Q: A phenylalanine is the lone aromatic residue at this site on an Enterococcus mRNA interferase. The binder is a nanobody, and both chains are numbered sequentially, without antibody numbering.

Target: MVRQGDILFIDLNPTKGNEMAKKRPCVVVSNDYYNKSFNTVLVMPISSSKKYLEEKFVRSNAFQTVTETQKSKVQGTILCQHIRSVDLLHRSNLEVVDTVTAEMKERLSEITKYFF

Starting nanobody: QVQLQESGGGLVQAGGSLRLSCAASERSLSDYVVGWFRQGPGKEREFAAAIFPDGAVFYYADSVKGRFTISRDNDKNTVYLQMNSLKPDDTAVYYCAAGRDISYSRATRPESYSYWGQGTQVTVSS

A model of the two together, with the target as the first chain:
């Protein structure tokens, strides 16, 4: 079962405009109760683009730098503003690649409060 | 139809470092999983490291974890393997390989990859 903080490859297509596209790593940010109760989960995409290392992005809570994961298999920037509801069964192979640290999981939960 | 060219191999003393390069021609590697495999004398080819198209996800064999770092430079259409703290057991021909639509768990399997370089020799002396 996929849990909060898990990272999977998710096919985000189709998309329009400024939406993040393509198959890419995403972190599950919805909690375990939500994930058990519904057929979709909330995710945030991860990007390795070097532009997110620029000062203006590093200062913003919407861009969370990932330098450490539980299995040390993922590095990049979580794009919190691209939070999205997805059907994991139909958009992924359900293979959990890695999990964010407990510290990052808490931080992402705090950040979602600024959307609502 | 992707042509891969390895470079950077050579002779190095134990404890030393080398950086291998895998440059592609004719096609961008941006949508490919790129892996490094190695084959030592009298041994089967084994997985060393892989990097996924996004550049954010990578996989290391236990034998190289902490010593090797895989990376990619999209502007140069090149994937690198930085090898530090080299040991005599790292002596091998190192092959770069590329494939599409490889799942994370299948990235360690040579049969998942469609294109292969010719290999570059790395020799670590004691």
């Amino acid at each position: 079962m996929v849990r909060q903080g898990d990272i999977l490859f998710i096919d985000l297509n189709p998309t329009k405009g400024n939406e993040m596209a393509k198959k890419r790593p995403c972190v599950v940010v919805s909690n375990d109760y939500y994930n058990k109760s519904f057929n979709t989960v909330l995710v945030m995409p991860i990007s390795s683009s070097k532009k997110y290392l620029e000062e203006k992005f590093v200062r913003s809570n919407a861009f969370q730098t990932v330098t450490e994961t539980q299995k040390s298999k993922v590095q990049g920037t979580i794009l919190c503003q691209h939070i999205r509801s997805v059907d994991l069964l139909h958009r992924s192979n359900l293979e959990v690649v890695d999990t964010v640290t407990a510290e990052m999981k808490e931080r992402l939960s705090e950040i979602t409060k600024y959307f609502f | 139809q992707v042509q891969l060219q390895e470079s950077g191999g050579g002779l190095v003393q134990a404890g030393g470092s080398l950086r291998l390069s895998c440059a592609a021609s004719e096609r961008s590697l941006s949508d490919y999983v790129v892996g490094w495999f190695r084959q030592g004398p009298g041994k089967e080819r084994e997985f060393a490291a892989a990097i996924f198209p996004d550049g954010a996800v990578f996989y290391y064999a236990d034998s190289v974890k902490g010593r090797f770092t895989i990376s990619r430079d999209n502007d140069k259409n090149t994937v690198y393997l930085q090898m530090n703290s080299l040991k005599p057991d790292d002596t091998a021909v190192y092959y770069c390989a590329a494939g599409r639509d490889i799942s994370y768990s299948r990235a360690t399997r040579p049969e998942s990859y469609s294109y292969w370089g010719q290999g570059t020799q790395v020799t670590v002396s004691s």

How does it sit?

A: Its CDR2 covers that phenylalanine, the target's F9, and nearby P25, while CDR3 reaches the target's E95 and V97. All structures and outcomes here are predictions, with no measured affinities behind them. The best design so far is the template for each step.

Q: The first step mutates the nanobody with D54W, A56G and Y104L. In CDR2, D54 touches the target's P25 and hydrogen-bonds to S48 through backbone, and A56 pairs backbones with Q75. In CDR3, Y104 contacts K73, E95 and V97. What happens?

A: It is a large predicted loss. The variant has no reliable placement, so no single mutation can be blamed.

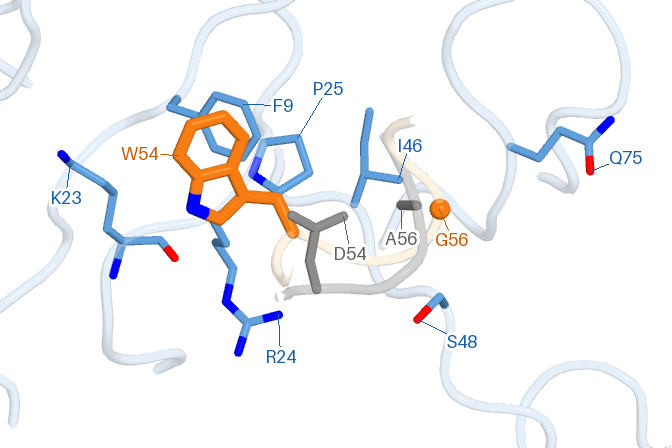
D54W and A56G overlaid on the template's pose near the target's P25, S48 and Q75, with old side chains gray, new ones orange and target residues blue. These views use one predicted model apiece and draw its polar contacts as dashes; the text follows the consensus of the predictions, so the two can differ.

Q: What about F52W, A56V and Y104V? The binder's F52 rests on the target's F9, and the other two have the contacts just described.

A: This is a better predicted binder and becomes the template. W52 stays on F9. V56 keeps the Q75 backbone bond and now nestles against P25, I46, S47 and S48. V104 loses tyrosine's hydrogen bond to K73 but still touches K73, E95 and V97. The binder's V57 also reaches V97, and Y59 reaches K73. Filling space at 56 plausibly helps, though no mutation is isolated.

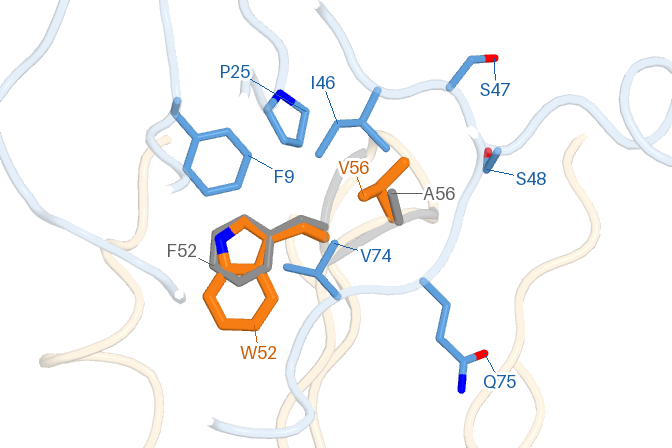
A56V and F52W with the target's F9, P25, I46 and S48.

Q: Next come V56Y, F58I and V104P. Both valines sit as you describe, while F58 pairs backbones with the target's K73 and lies against K73, V74 and Q75.

A: The variant falls far behind in the prediction, and its position is uncertain. Tyrosine may crowd the recess at 56, or proline may distort CDR3.

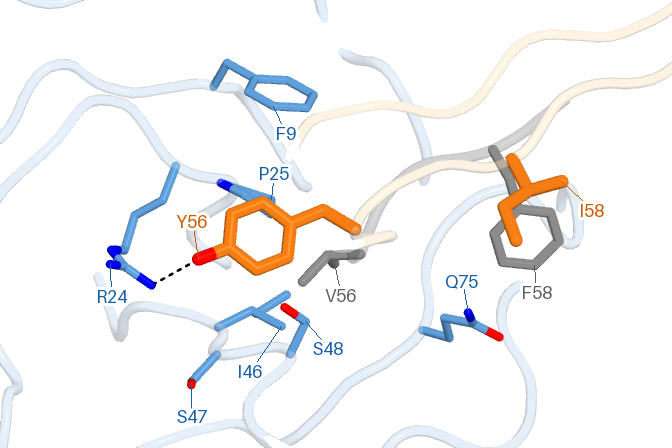
V56Y and F58I near the target's P25, I46 and Q75.

Q: And V56I alone, at the valine lying against P25, I46, S47 and S48?

A: It is predicted to bind far worse. Isoleucine touches the same residues and keeps the Q75 bond, so the contacts don't explain it. Perhaps the recess is too snug for an extra carbon.

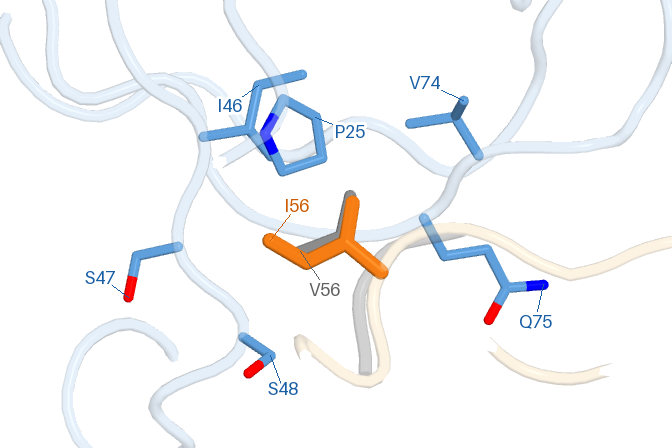
V56I among the target's P25, I46, S47 and S48.

Q: How about V57I, F58P and S105N? V57 touches F9, P25 and V97, F58 pairs with K73, and S105 hydrogen-bonds to E95.

A: The result is far inferior by the score, with no dependable binding geometry. Proline lacks a backbone NH and could break the pairing with K73, although the other mutations may contribute.

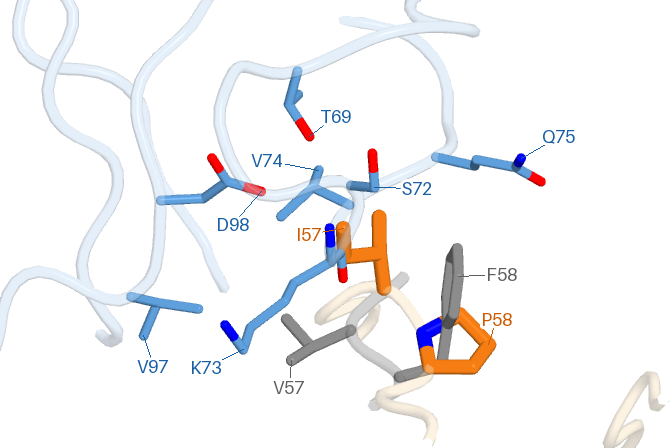
V57I and F58P overlaid on the template's pose by the target's K73, V74 and V97.

Q: Then D54M, G55E and S103D? D54 meets P25 and S48, G55 only grazes S48 and Q75, and S103 brushes N93 and E95.

A: They make a much poorer predicted binder. M54 adds contact with R24, and E55 remains peripheral. D103 hydrogen-bonds to N93 but presses its negative charge against E95, and the binder's S105 loses a hydrogen bond to E95. That repulsion may outweigh a new salt bridge from the binder's D101 to K23.

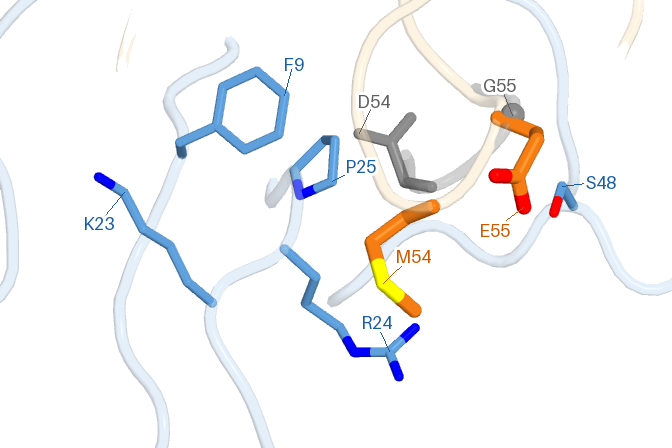
D54M and G55E near the target's R24, P25 and S48.

Q: Take D54W, F58E and V104F. D54 lies by P25 and S48, F58 along K73 to Q75, and V104 against K73 and V97.

A: The predicted loss is large, and no pose can be trusted. Added bulk at 54 or 104, or a charge replacing the ring at 58, could be responsible.

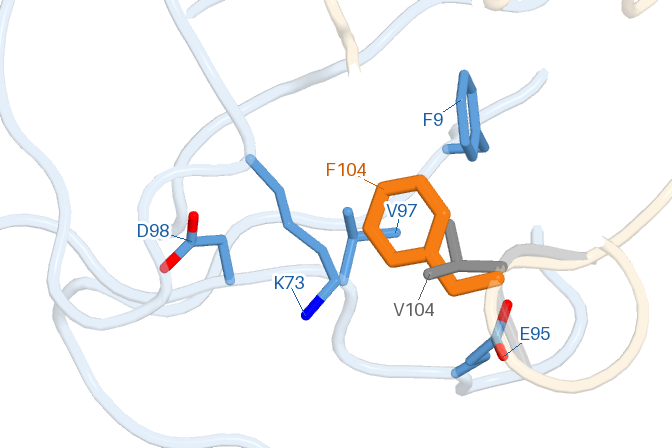
V104F overlaid on the template's pose beside the target's K73, E95 and V97.

Q: What does G55A do, where glycine hardly meets S48 and Q75?

A: It comes out ahead in the prediction and is carried forward. Alanine makes just as little contact, so the benefit may come from a less flexible CDR2 loop.

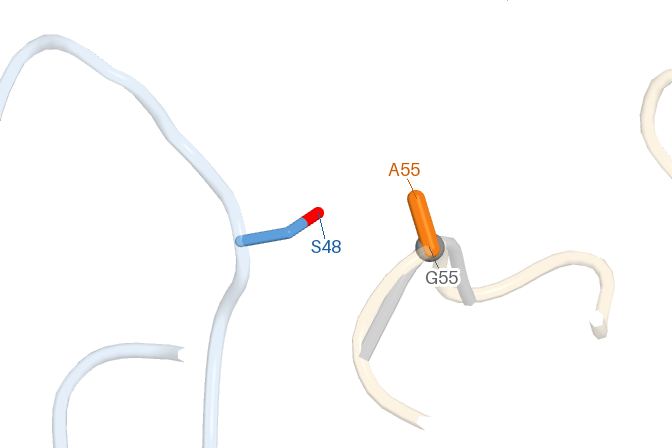
G55A beside the target's S48.

Q: Now D54E, A55V and F58Y. D54 touches P25 and S48, A55 skims S48 and Q75, and F58 retains its backbone bond to K73.

A: Together they are predicted to bind much worse. The changes look modest, but without a credible pose the cause stays open.

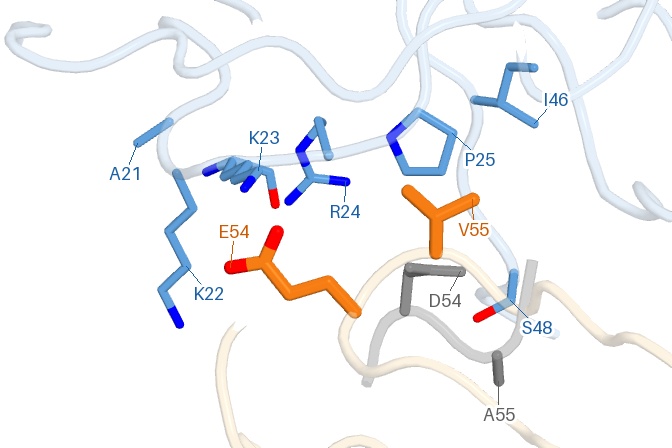
D54E and A55V overlaid on the template's pose near the target's R24, P25 and S48.

Q: What if D54E comes alone, lengthening the acid beside P25 and S48?

A: That is a predicted loss. E54 forms a salt bridge with R24 and keeps the S48 bond, but leaves P25. The binder's V57 also loses V97, and S105 loses a hydrogen bond to E95. The bridge apparently doesn't repay those losses here.

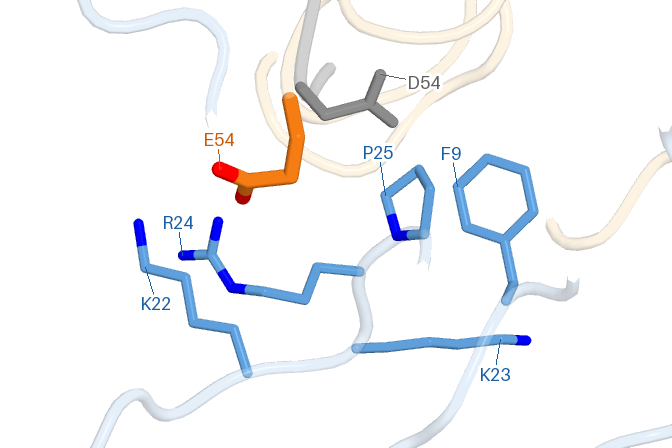
D54E near the target's K22, R24 and P25.

Q: And D54N, Y59T and S103A? D54 sits at P25 and S48, Y59 leans on K73, and S103 scarcely reaches N93 and E95.

A: This variant lands far behind in the prediction, with its placement unresolved. Removing the charge near R24 or the ring against K73 might each hurt.

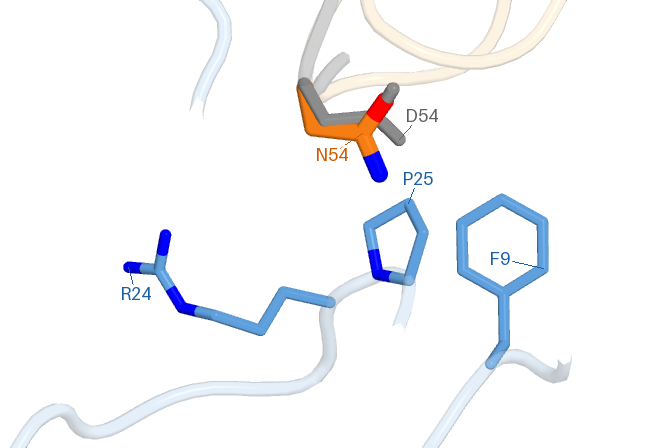
D54N near the target's F9, R24 and P25.

Q: Consider D54E, S103R and R109N. D54 and S103 sit as before, and R109, in CDR3, has no lasting contact with the target.

A: The combination is superior by the score and becomes the template. E54 now forms salt bridges with both K22 and R24. R103 lies against N93 and E95 and hydrogen-bonds to the N93 backbone, while N109 stays out of contact. The binder's D101 bridges to K23, though V57 loses V97. Since D54E alone is a predicted loss, the gain appears to need one or both partners. A positive charge beside E95 is an attractive explanation, but R109N cannot be excluded.

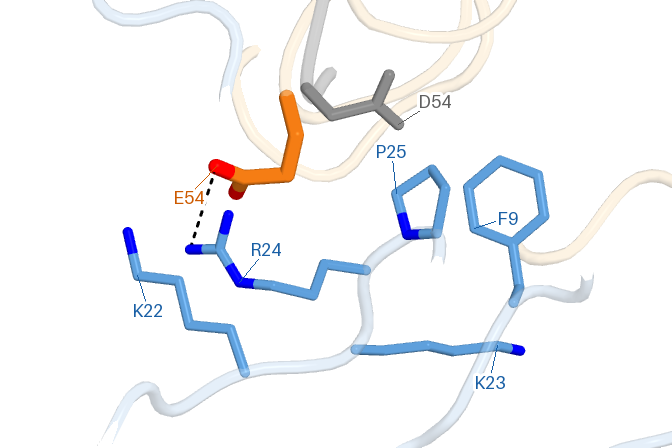
D54E near the target's K22, K23 and R24.

Q: What about A55Y, at the alanine just grazing S48 and Q75?

A: It is a far poorer predicted binder, with no convincing pose. The loop may not accommodate a large ring there.

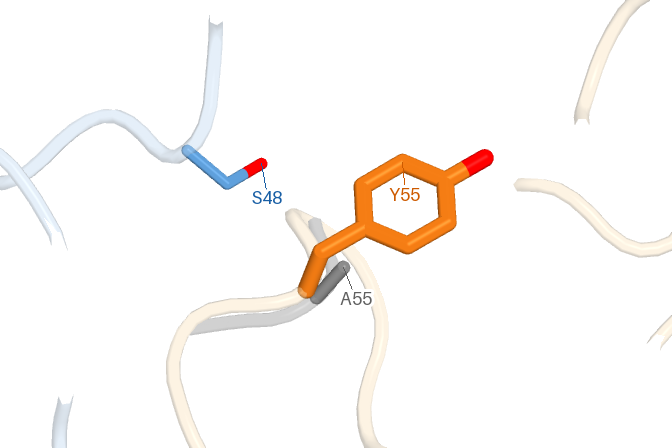
A55Y beside the target's S48.

Q: And A55K, at that same lightly contacting position?

A: The prediction puts it far behind. Lysine also just skims S48 and Q75, so contacts give no explanation. With the tyrosine result, it suggests that 55 should stay small.

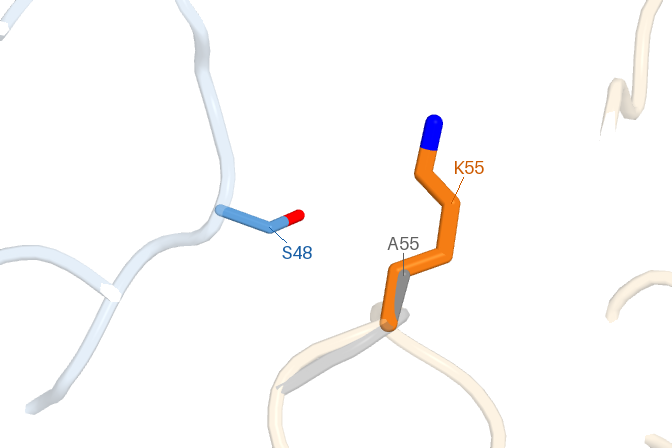
A55K beside the target's S48.

Q: How do E54Q, F58T and S105D fare? E54 bridges to K22 and R24, F58 pairs with K73 and touches Q75, and S105 hydrogen-bonds to E95.

A: They bring a large predicted loss and no reliable pose. Glutamine cannot form those salt bridges, threonine removes the ring, and aspartate may repel E95, but the effects can't be separated.

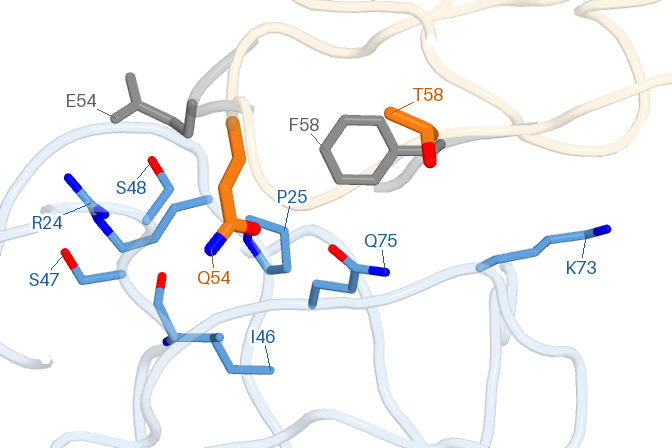
E54Q and F58T overlaid on the template's pose near the target's R24, K73 and Q75.

Q: Which design is best overall?

A: The one carrying F52W, D54E, G55A, A56V, S103R, Y104V and R109N. It is predicted to bind far better than the start, with a confidently modelled interface.

Final nanobody: QVQLQESGGGLVQAGGSLRLSCAASERSLSDYVVGWFRQGPGKEREFAAAIWPEAVVFYYADSVKGRFTISRDNDKNTVYLQMNSLKPDDTAVYYCAAGRDIRVSRATNPESYSYWGQGTQVTVSS

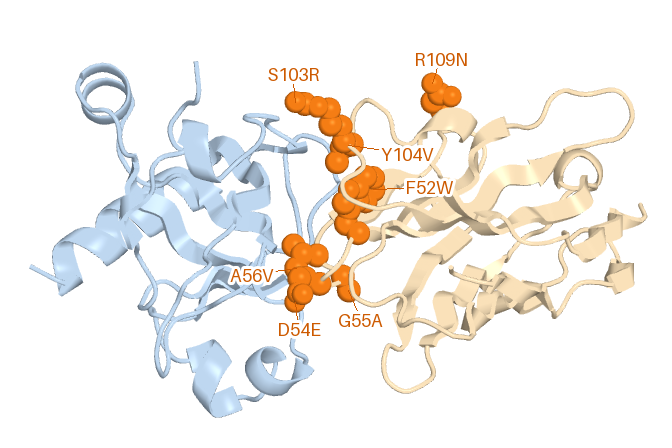
The final complex, with the target pale blue, the binder pale orange and side chains that differ from the start as orange spheres.

Q: So what does this target want from a binder?

A: The predictions favor a closely fitted CDR2: an aromatic at 52 on the target's F9, alanine at 55, valine at 56 against P25 and I46, and valine at 57 over F9 and P25. The binder's 56 and 58 pair backbones with Q75 and K73, while F58 and Y59 lay rings against those residues. Acids at 54 and 101 face the target's basic K22 to R24 stretch, though glutamate at 54 is favored only alongside the accompanying CDR3 changes. Around the target's E95, the best design uses arginine at 103, valine at 104 and a hydrogen-bonding serine at 105.

The predictions argue most directly against going beyond alanine at 55 or valine at 56. Acids beside E95, prolines in the contacting segments and replacements for F58 also look unfavorable, but that evidence comes only from combined mutations.